# An antibody Fv against a Cyclobacteriaceae helix-turn-helix protein

The starting design is an antibody Fv, with heavy-chain and light-chain variable domains, set against a helix-turn-helix type 11 domain-containing protein from Cyclobacteriaceae. All structures and outcomes here are computed predictions, unverified by measurement.

Target sequence: MAGLKYYERTKLLIELIEKKKTGSPSKLAKRLQVNKRTVYRILDDLRLSSSVEIVYCKDSESYIFSKNN

Starting design: VH: EVQLVESGGGLVQPGGSLRLSCEASEITISNSIMNWVRQAPGKGLEWVSIINRTGYISYADSVKGRFTISRDNSKNTMYLQMNSLRAEDTAVYYCARIQAKTRDFFWGQGTLVTVSS VL: QSVLTQPPSVSAAPGQKVTISCSGSSSNIGIPGASWYQQLPGTAPKLLIYDNNKRPSGIPDRFSGSKSGTSATLGITGLQTGDEADYYCGTFDLSLIGRVFGGGTKLTVL

This is the structural model for those sequences.
Amino acid sequence: MAGLKYYERTKLLIELIEKKKTGSPSKLAKRLQVNKRTVYRILDDLRLSSSVEIVYCKDSESYIFSKNN
Amino acid sequence: EVQLVESGGGLVQPGGSLRLSCEASEITISNSIMNWVRQAPGKGLEWVSIINRTGYISYADSVKGRFTISRDNSKNTMYLQMNSLRAEDTAVYYCARIQAKTRDFFWGQGTLVTVSS
Amino acid sequence: QSVLTQPPSVSAAPGQKVTISCSGSSSNIGIPGASWYQQLPGTAPKLLIYDNNKRPSGIPDRFSGSKSGTSATLGITGLQTGDEADYYCGTFDLSLIGRVFGGGTKLTVL
């Protein structure tokens, strides 16, 4: 059932972003068992659905939640 | 002008089935994050289900195993198949699209489902 | 009951101002923020405010929104009888991984 993969993947992604432990896009792709193009699509869907800005931070080598105010 | 039109609601007995449709105009459902949200009479809004642009699907716990969201891209239509209906499923069912600019819902007009003996 | 807490009702006279509160947590209002929906009697909800304080096209500036910590506020000035509606706050919840709503606030214009 596609819903179980989506939920588990999204839960893991949110946890990794909160902890600043996603790694590079390549490492994240391995962790989620998808290719890099799919990583970008998953992140874009999360940005749209959550209304939270998500940016890549080179210093922490991770995607992070970013606030506008 | 973008429109979302739900249909397929009606009166059904407990244990019965219905299929709801949401037909879209001026947007492509396959390129959209689509949701079902319901509202029992006199009550608040309750999220039901999502289908994202890559085809991944999730459900609220209250409907898992009984409801199935799907889409037919050739008809630009999203569906909600509802099986094993219960009285507590009585509600107006809205389809809703996540708009890219606002990252929030554009709502359809709703279709009423009544589950009663 | 509702993940987000709203007062059940508010009222004021035409021309006056009201505010409607919405209380949540860091996983919803705190980080994703807040949206507001207007539901006129017998109609579908309509997006009124998104991203805490932004108005979609067509929403007059007498509707405003703000956020402080884990609470959000909808403000309506210059009240009109046509503003009588139910108002819902809502947002994404990062812990539940889904959309959550307040219980709604009925606005009466007396």
């Amino acid at each position: 059932m596609a819903g179980l993969k989506y939920y588990e993947r999204t839960k893991l992604l949110i946890e990794l972003i909160e902890k600043k432990k996603t790694g590079s896009p390549s490492k994240l792709a391995k962790r989620l068992q998808v290719n890099k193009r799919t990583v970008y699509r998953i992140l874009d869907d999360l940005r749209l659905s959550s209304s939270v800005e998500i940016v890549y931070c080179k210093d922490s080598e991770s995607y992070i939640f970013s606030k506008n105010n | 002008e973008v429109q979302l039109v739900e249909s397929g609601g009606g009166l059904v007995q407990p244990g019965g089935s219905l299929r709801l449709s949401c037909e879209a105009s001026e947007i492509t459902i396959s390129n959209s994050i689509m949701n079902w949200v319901r509202q029992a009479p006199g009550k608040g809004l309750e999220w039901v289900s999502i289908i994202n642009r890559t085809g991944y699907i999730s459900y609220a716990d209250s409907v898992k195993g009984r409801f199935t969201i799907s889409r037919d891209n050739s008809k630009n239509t999203m569906y909600l198949q509802m099986n094993s209906l219960r009285a507590e499923d009585t509600a107006v069912y809205y389809c809703a699209r996540i708009q890219a600019k606002t990252r929030d819902f554009f709502w359809g007009q709703g279709t009423l489902v009544t589950v009663s003996s | 009951q509702s993940v987000l807490t709203q007062p059940p009702s508010v009222s004021a006279a035409p021309g006056q101002k009201v505010t409607i509160s919405c209380s949540g947590s860091s996983s919803n209002i705190g980080i994703p923020g807040a949206s507001w929906y207007q539901q006129l009697p017998g109609t579908a909800p309509k997006l009124l405010i998104y991203d805490n304080n932004k108005r979609p096209s067509g929403i007059p500036d007498r509707f405003s929104g703000s956020k402080s910590g884990t609470s959000a506020t909808l403000g309506i000035t210059g009240l009109q009888t046509g503003d009588e509606a139910d108002y819902y706050c809502g947002t994404f919840d990062l812990s539940l991984i889904g959309r959550v709503f307040g219980g709604g606030t009925k606005l009466t214009v007396l």

Numbering is sequential along each chain and follows no antibody scheme. In CDR-H2, heavy-chain N52, R53 and T54 face the target's charged helical residues R41, D44 and D45, while heavy-chain Y56 rests on target Y6. Heavy-chain I33 and R103 meet target L48, and R103 reaches into the loop beyond it. Light-chain I31 and P32 cover target V52, and CDR-L3 spans target S49 and S50, the helical face from Y7 to I14, and the strand residue F65. Each trial modifies the working design, the best so far, and is compared with it.

## The light-chain loops and the heavy-chain arginines

In trial 1, with heavy-chain S58N/light-chain F92T, the modelled complex seems more loosely bound. Heavy-chain S58 has no stable contact to lose, whereas light-chain F92 lies against target S49 and S50. The variant cannot be placed reliably on the target, so its new contacts are unknown. Losing the broad aromatic ring is a plausible cause, though the two mutations are not separated. Neither is kept.

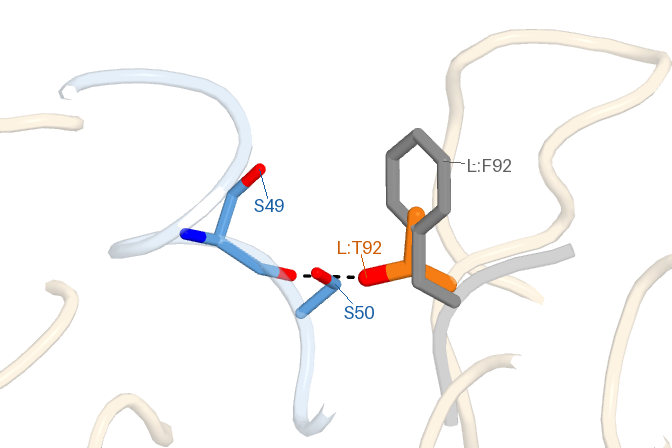
Light-chain F92T beside target S49 and S50, with the old side chain in gray, the new one in orange and target residues in blue. These views use one predicted model apiece and draw its polar contacts as dashes; only those that persist from model to model count as bonds in the text.

In trial 2, the light-chain P32F variant's predicted grip on the target is looser than before. The proline sits against target V52, and no dependable pose emerges with phenylalanine. Proline is compact and restricts the backbone, so the larger ring may crowd the site or alter the shape of CDR-L1. P32 stays.

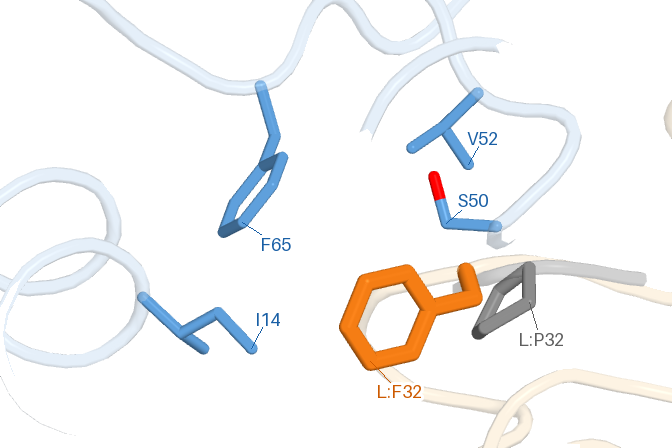
Light-chain P32F with target I14, S50, V52 and F65.

Carrying heavy-chain I57T/light-chain I31T, the Fv of trial 3 is predicted to bind much like the working design. Heavy-chain I57 only grazes target G3, and threonine makes no lasting contact there. Light-chain position 31 exchanges target V52 for F65, so one nonpolar contact may compensate for another. The pair is not adopted.

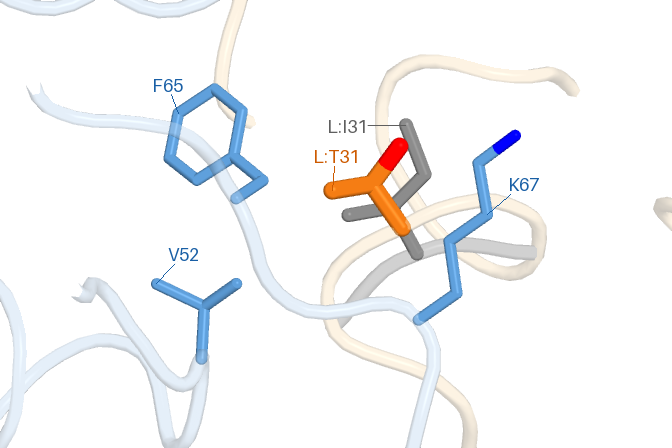
Light-chain I31T with target V52, F65 and K67.

In trial 4, with heavy-chain R53Y/light-chain F92S present, the modelled hold on the target loosens greatly. Heavy-chain R53 forms salt bridges with target D44 and D45, which a neutral tyrosine cannot reproduce, and serine removes the light-chain ring from target S49 and S50. The variant's position is too uncertain to read contacts from. Either loss could be responsible, and both mutations are discarded.

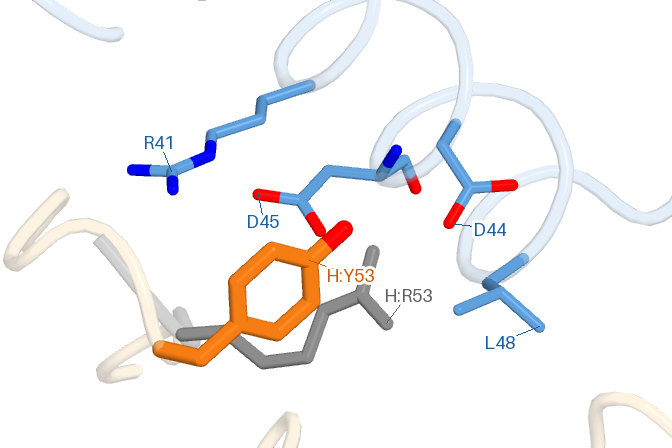
Heavy-chain R53Y, laid onto the earlier design's pose, with target R41, D44, D45 and L48.

In trial 5, heavy-chain R103L leaves predicted binding essentially unchanged. This CDR-H3 arginine forms a salt bridge with target E53 and a hydrogen bond to the backbone of target R47. Leucine gives up both, but still lies against target L48 and S51 and keeps the hydrogen bond from its own backbone to S51. The packing and backbone contact therefore appear to matter more than the charge. The working design keeps R103.

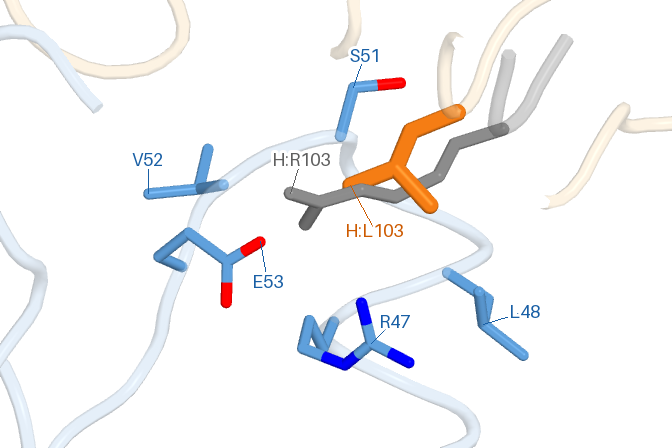
Heavy-chain R103L with target R47, L48, S51, V52 and E53.

Trial 6 introduces light-chain P32Y, whose computed effect on binding is strongly unfavorable. As with phenylalanine, the proline's contact with target V52 gives way to an unresolved pose. The two aromatic substitutions together suggest that the position needs proline's small size, its backbone constraint, or both. The mutation is dropped.

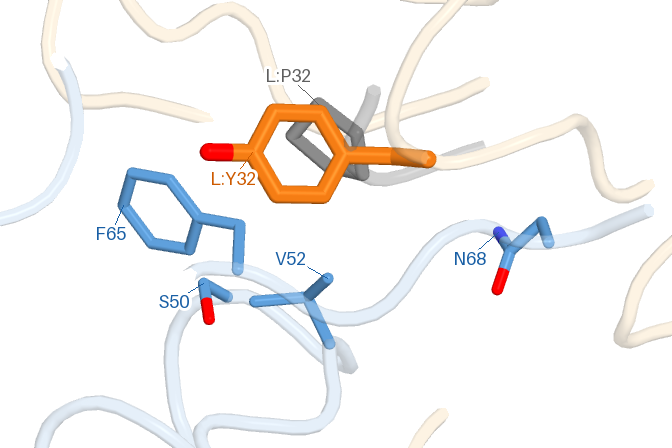
Light-chain P32Y with target S50, V52, F65 and N68.

## CDR-H2 and the charged helical surface

In trial 7, with heavy-chain T54D, the modelled complex seems more tightly bound. Threonine simply rests against target R41, while aspartate keeps that contact and adds a salt bridge to it. The new carboxylate also lies near target D45, but attraction to the arginine apparently outweighs that repulsion. Elsewhere, light-chain D51 gains a hydrogen bond to target N68. T54D enters the working design.

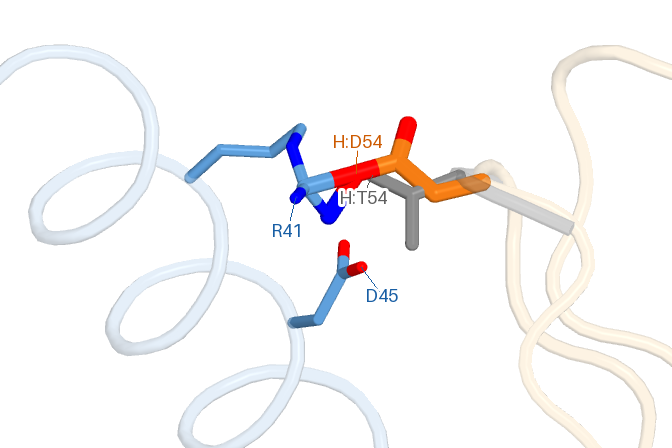
Heavy-chain T54D with target R41 and D45.

In trial 8, the heavy-chain N52Q/D54T variant's predicted grip is about as tight as before. Restoring threonine removes the salt bridge to target R41, along with the repulsion from target D45, to which the threonine now hydrogen-bonds. Heavy-chain N52 only brushes target Y6 and D45 in the working design, whereas the longer glutamine settles against D45. Heavy-chain I33 and R53 also add contacts with D45, and the light-chain bond to target N68 disappears. A neutral network around D45 seems able to stand in for the ion pair, but N52 and D54 are retained.

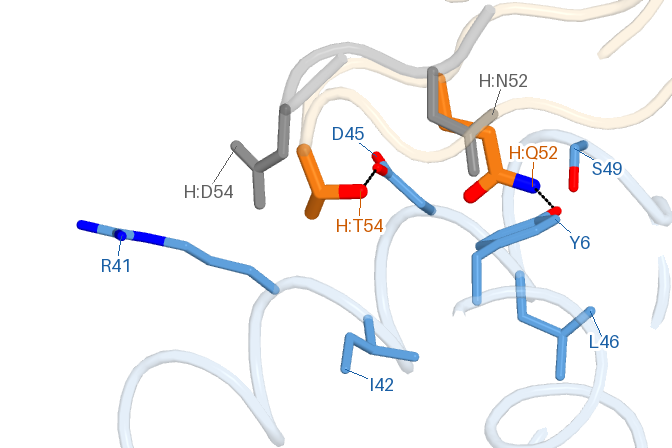
Heavy-chain N52Q/D54T with target Y6, R41, I42, D45, L46 and S49.

Carrying heavy-chain Y56G, the Fv of trial 9 is predicted to bind better than the working design. The tyrosine lies on target Y6 and hydrogen-bonds to target R9, while glycine retains only a faint touch on Y6. However, heavy-chain N52 now both packs against Y6 and hydrogen-bonds to it, and heavy-chain R103 regains its bond to the backbone of target R47. Removing the ring may let CDR-H2 fit more closely, perhaps aided by glycine's backbone freedom. Y56G is carried forward.

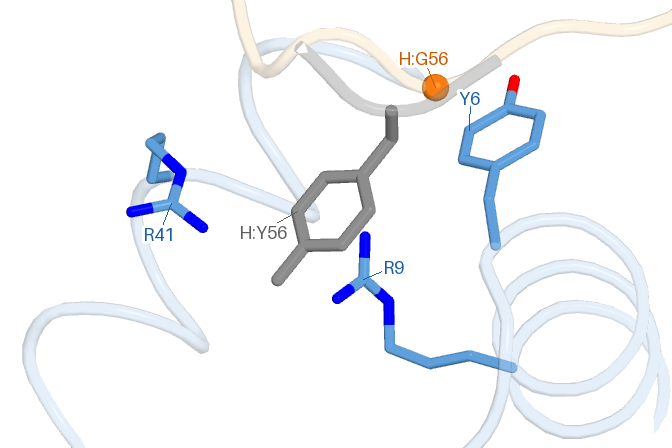
Heavy-chain Y56G with target Y6, R9 and R41.

In trial 10, with heavy-chain D54A/I98L present, the hold on the target is expected to loosen. In the working design, heavy-chain D54 now pairs with target R9. Alanine loses that salt bridge, although it touches target R41 and its backbone hydrogen-bonds to target D45. In CDR-H3, leucine at position 98 contacts target S49 where isoleucine meets L48, and heavy-chain R103 loses its bonds to the backbone of target R47 and V52. Gains elsewhere, including a salt bridge from heavy-chain R53 to target D44, do not compensate. The lost charge or the shifted packing could be the cause, and neither mutation is kept.

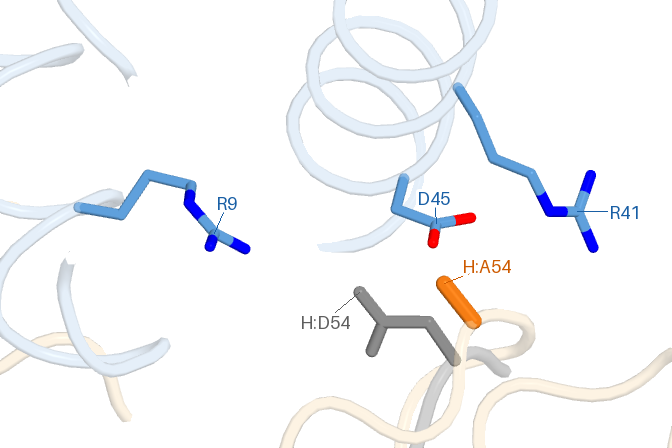
Heavy-chain D54A with target R9, R41 and D45.

## CDR-L3 and the surroundings of target Y6 and Y7

In trial 11, light-chain F92L greatly weakens predicted binding. Leucine touches target S50 just as phenylalanine does, so the local contacts do not explain the size of the effect. Farther away, heavy-chain I33 leaves target S49, heavy-chain D54 loses its salt bridge to target R9, and heavy-chain R103 loses its bond to the backbone of target R47, while new packing appears at target R41 and S51. The ring may help seat the whole Fv, which would also fit the paired trials with threonine and serine here. F92 stays.

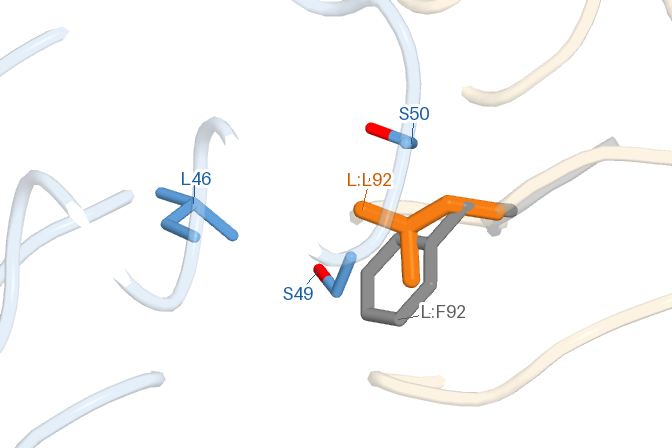
Light-chain F92L with target L46, S49 and S50.

Trial 12 introduces heavy-chain S58N/light-chain S95T, whose computed effect on binding is favorable. Heavy-chain asparagine reaches target Y6, where serine makes no steady contact. Light-chain position 95 only skims target Y7 with either side chain. Heavy-chain D54 adds a salt bridge to target R41, and light-chain I97 also closes on Y6. Fuller enclosure of Y6 is a plausible reason for the gain, but neither mutation is tested alone. Both join the working design.

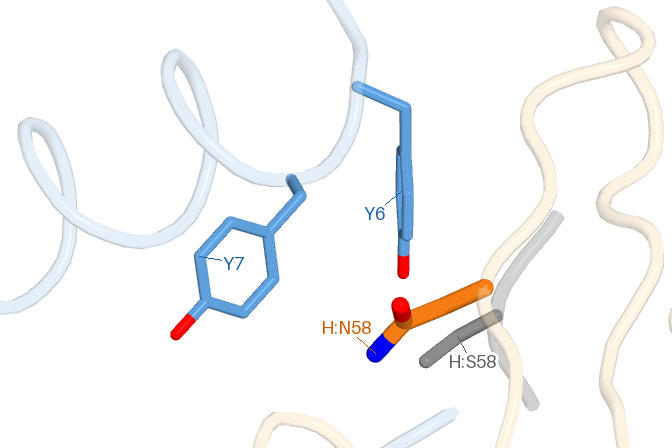
Heavy-chain S58N with target Y6 and Y7.

In trial 13, with light-chain L94Y, the modelled complex seems more loosely bound. Leucine sits against target I14 and F65, and tyrosine keeps these contacts while extending to target S50. Light-chain G33 and T95 gain backbone hydrogen bonds to target S51 and K11, respectively, while heavy-chain R103 loses its bond to the backbone of target R47. These contacts do not clearly account for the decline, though a larger, more polar ring may fit the hydrophobic patch less well. L94 is retained.

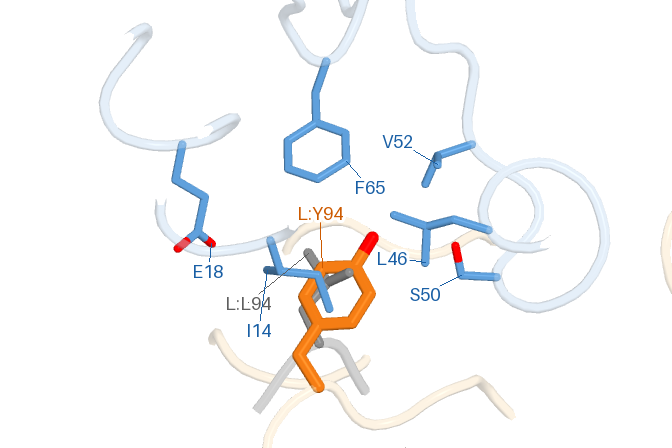
Light-chain L94Y with target I14, E18, L46, S50, V52 and F65.

In trial 14, the heavy-chain I57Y variant's predicted grip is no tighter or looser than before. Isoleucine and tyrosine both make only glancing contact with target Y6, so the added ring appears to find nothing to engage. It is not adopted.

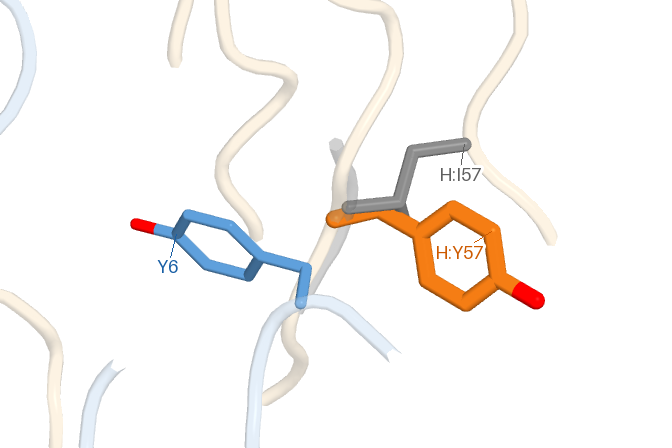
Heavy-chain I57Y with target Y6.

Carrying light-chain L96K, the Fv of trial 15 is predicted to bind about as well as the working design. Both side chains lie at the fringe of target Y7, and the lysine finds no acidic partner on the target. The position is probably exposed enough to accept a charge. L96 remains.

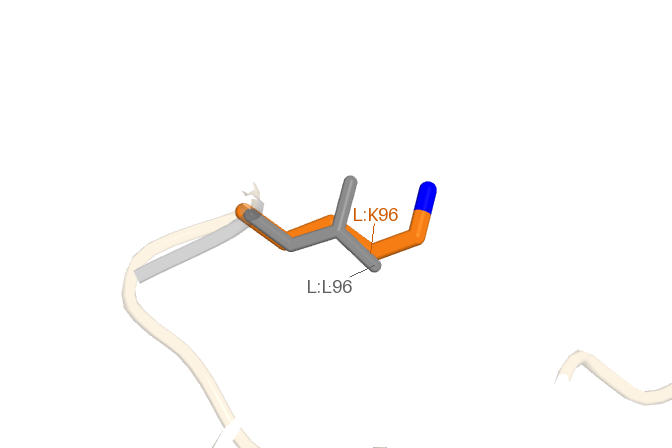
Light-chain L96K, with no target residue close enough to be drawn.

In trial 16, with heavy-chain I57N present, the modelled hold on the target stays about the same. Asparagine, like isoleucine, scarcely reaches target Y6. Together with the threonine and tyrosine variants, this suggests that the side chain contributes little. The working design is unchanged.

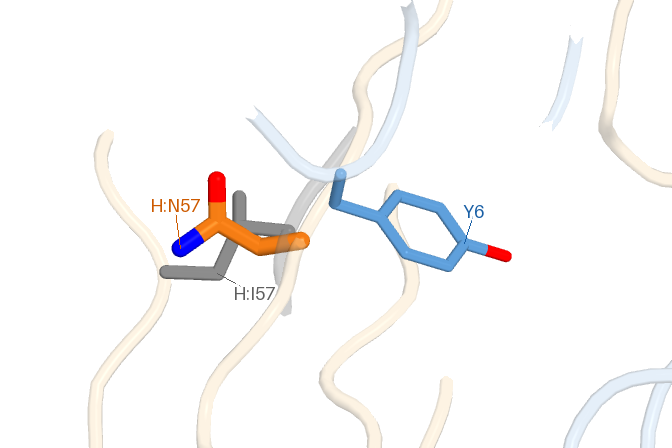
Heavy-chain I57N with target Y6.

## The assembled interface

The best design comes from trial 12 and carries heavy-chain T54D/Y56G/S58N and light-chain S95T. It is predicted to bind far better than the starting design, with a confidently modelled interface.

Final design: VH: EVQLVESGGGLVQPGGSLRLSCEASEITISNSIMNWVRQAPGKGLEWVSIINRDGGINYADSVKGRFTISRDNSKNTMYLQMNSLRAEDTAVYYCARIQAKTRDFFWGQGTLVTVSS VL: QSVLTQPPSVSAAPGQKVTISCSGSSSNIGIPGASWYQQLPGTAPKLLIYDNNKRPSGIPDRFSGSKSGTSATLGITGLQTGDEADYYCGTFDLTLIGRVFGGGTKLTVL

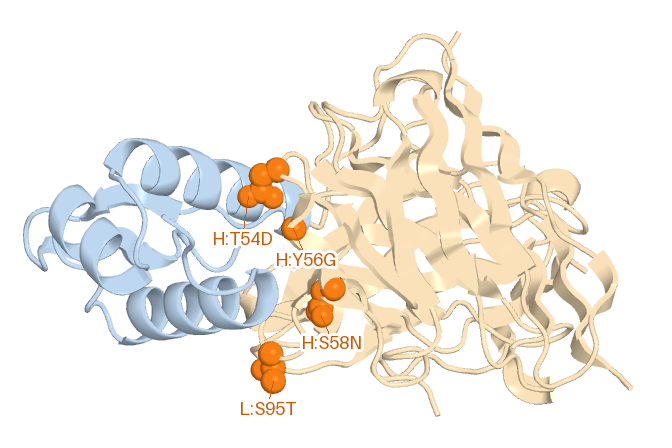
The whole final complex, with the target in pale blue, the Fv in pale orange and side chains that differ from the start as orange spheres.

On the target's charged surface, the predictions favor complementary charges: heavy-chain D54 between target R9 and R41, and heavy-chain R53 against target D45, although R53 is never mutated alone. A neutral alternative, heavy-chain Q52 with T54, performs comparably in the one background tried. Around target Y6, they favor glycine over tyrosine at heavy-chain position 56, with heavy-chain N52 and N58 and light-chain I97 surrounding the ring.

The rest of the modelled interface rests largely on shape and nonpolar contact. Heavy-chain I33, I98 and R103 cover target L48, and leucine serves about as well as arginine at position 103. The light chain is best served by aromatic F92 at target S50, compact P32 at target V52 and aliphatic L94 on target I14 and F65, with I97 along the helix and R99 bonded to the backbone of target S49. Heavy-chain position 57 and light-chain position 96 tolerate the substitutions tried. The predictions argue against shrinking light-chain F92, placing an aromatic ring at light-chain position 32, or enlarging light-chain L94 to tyrosine.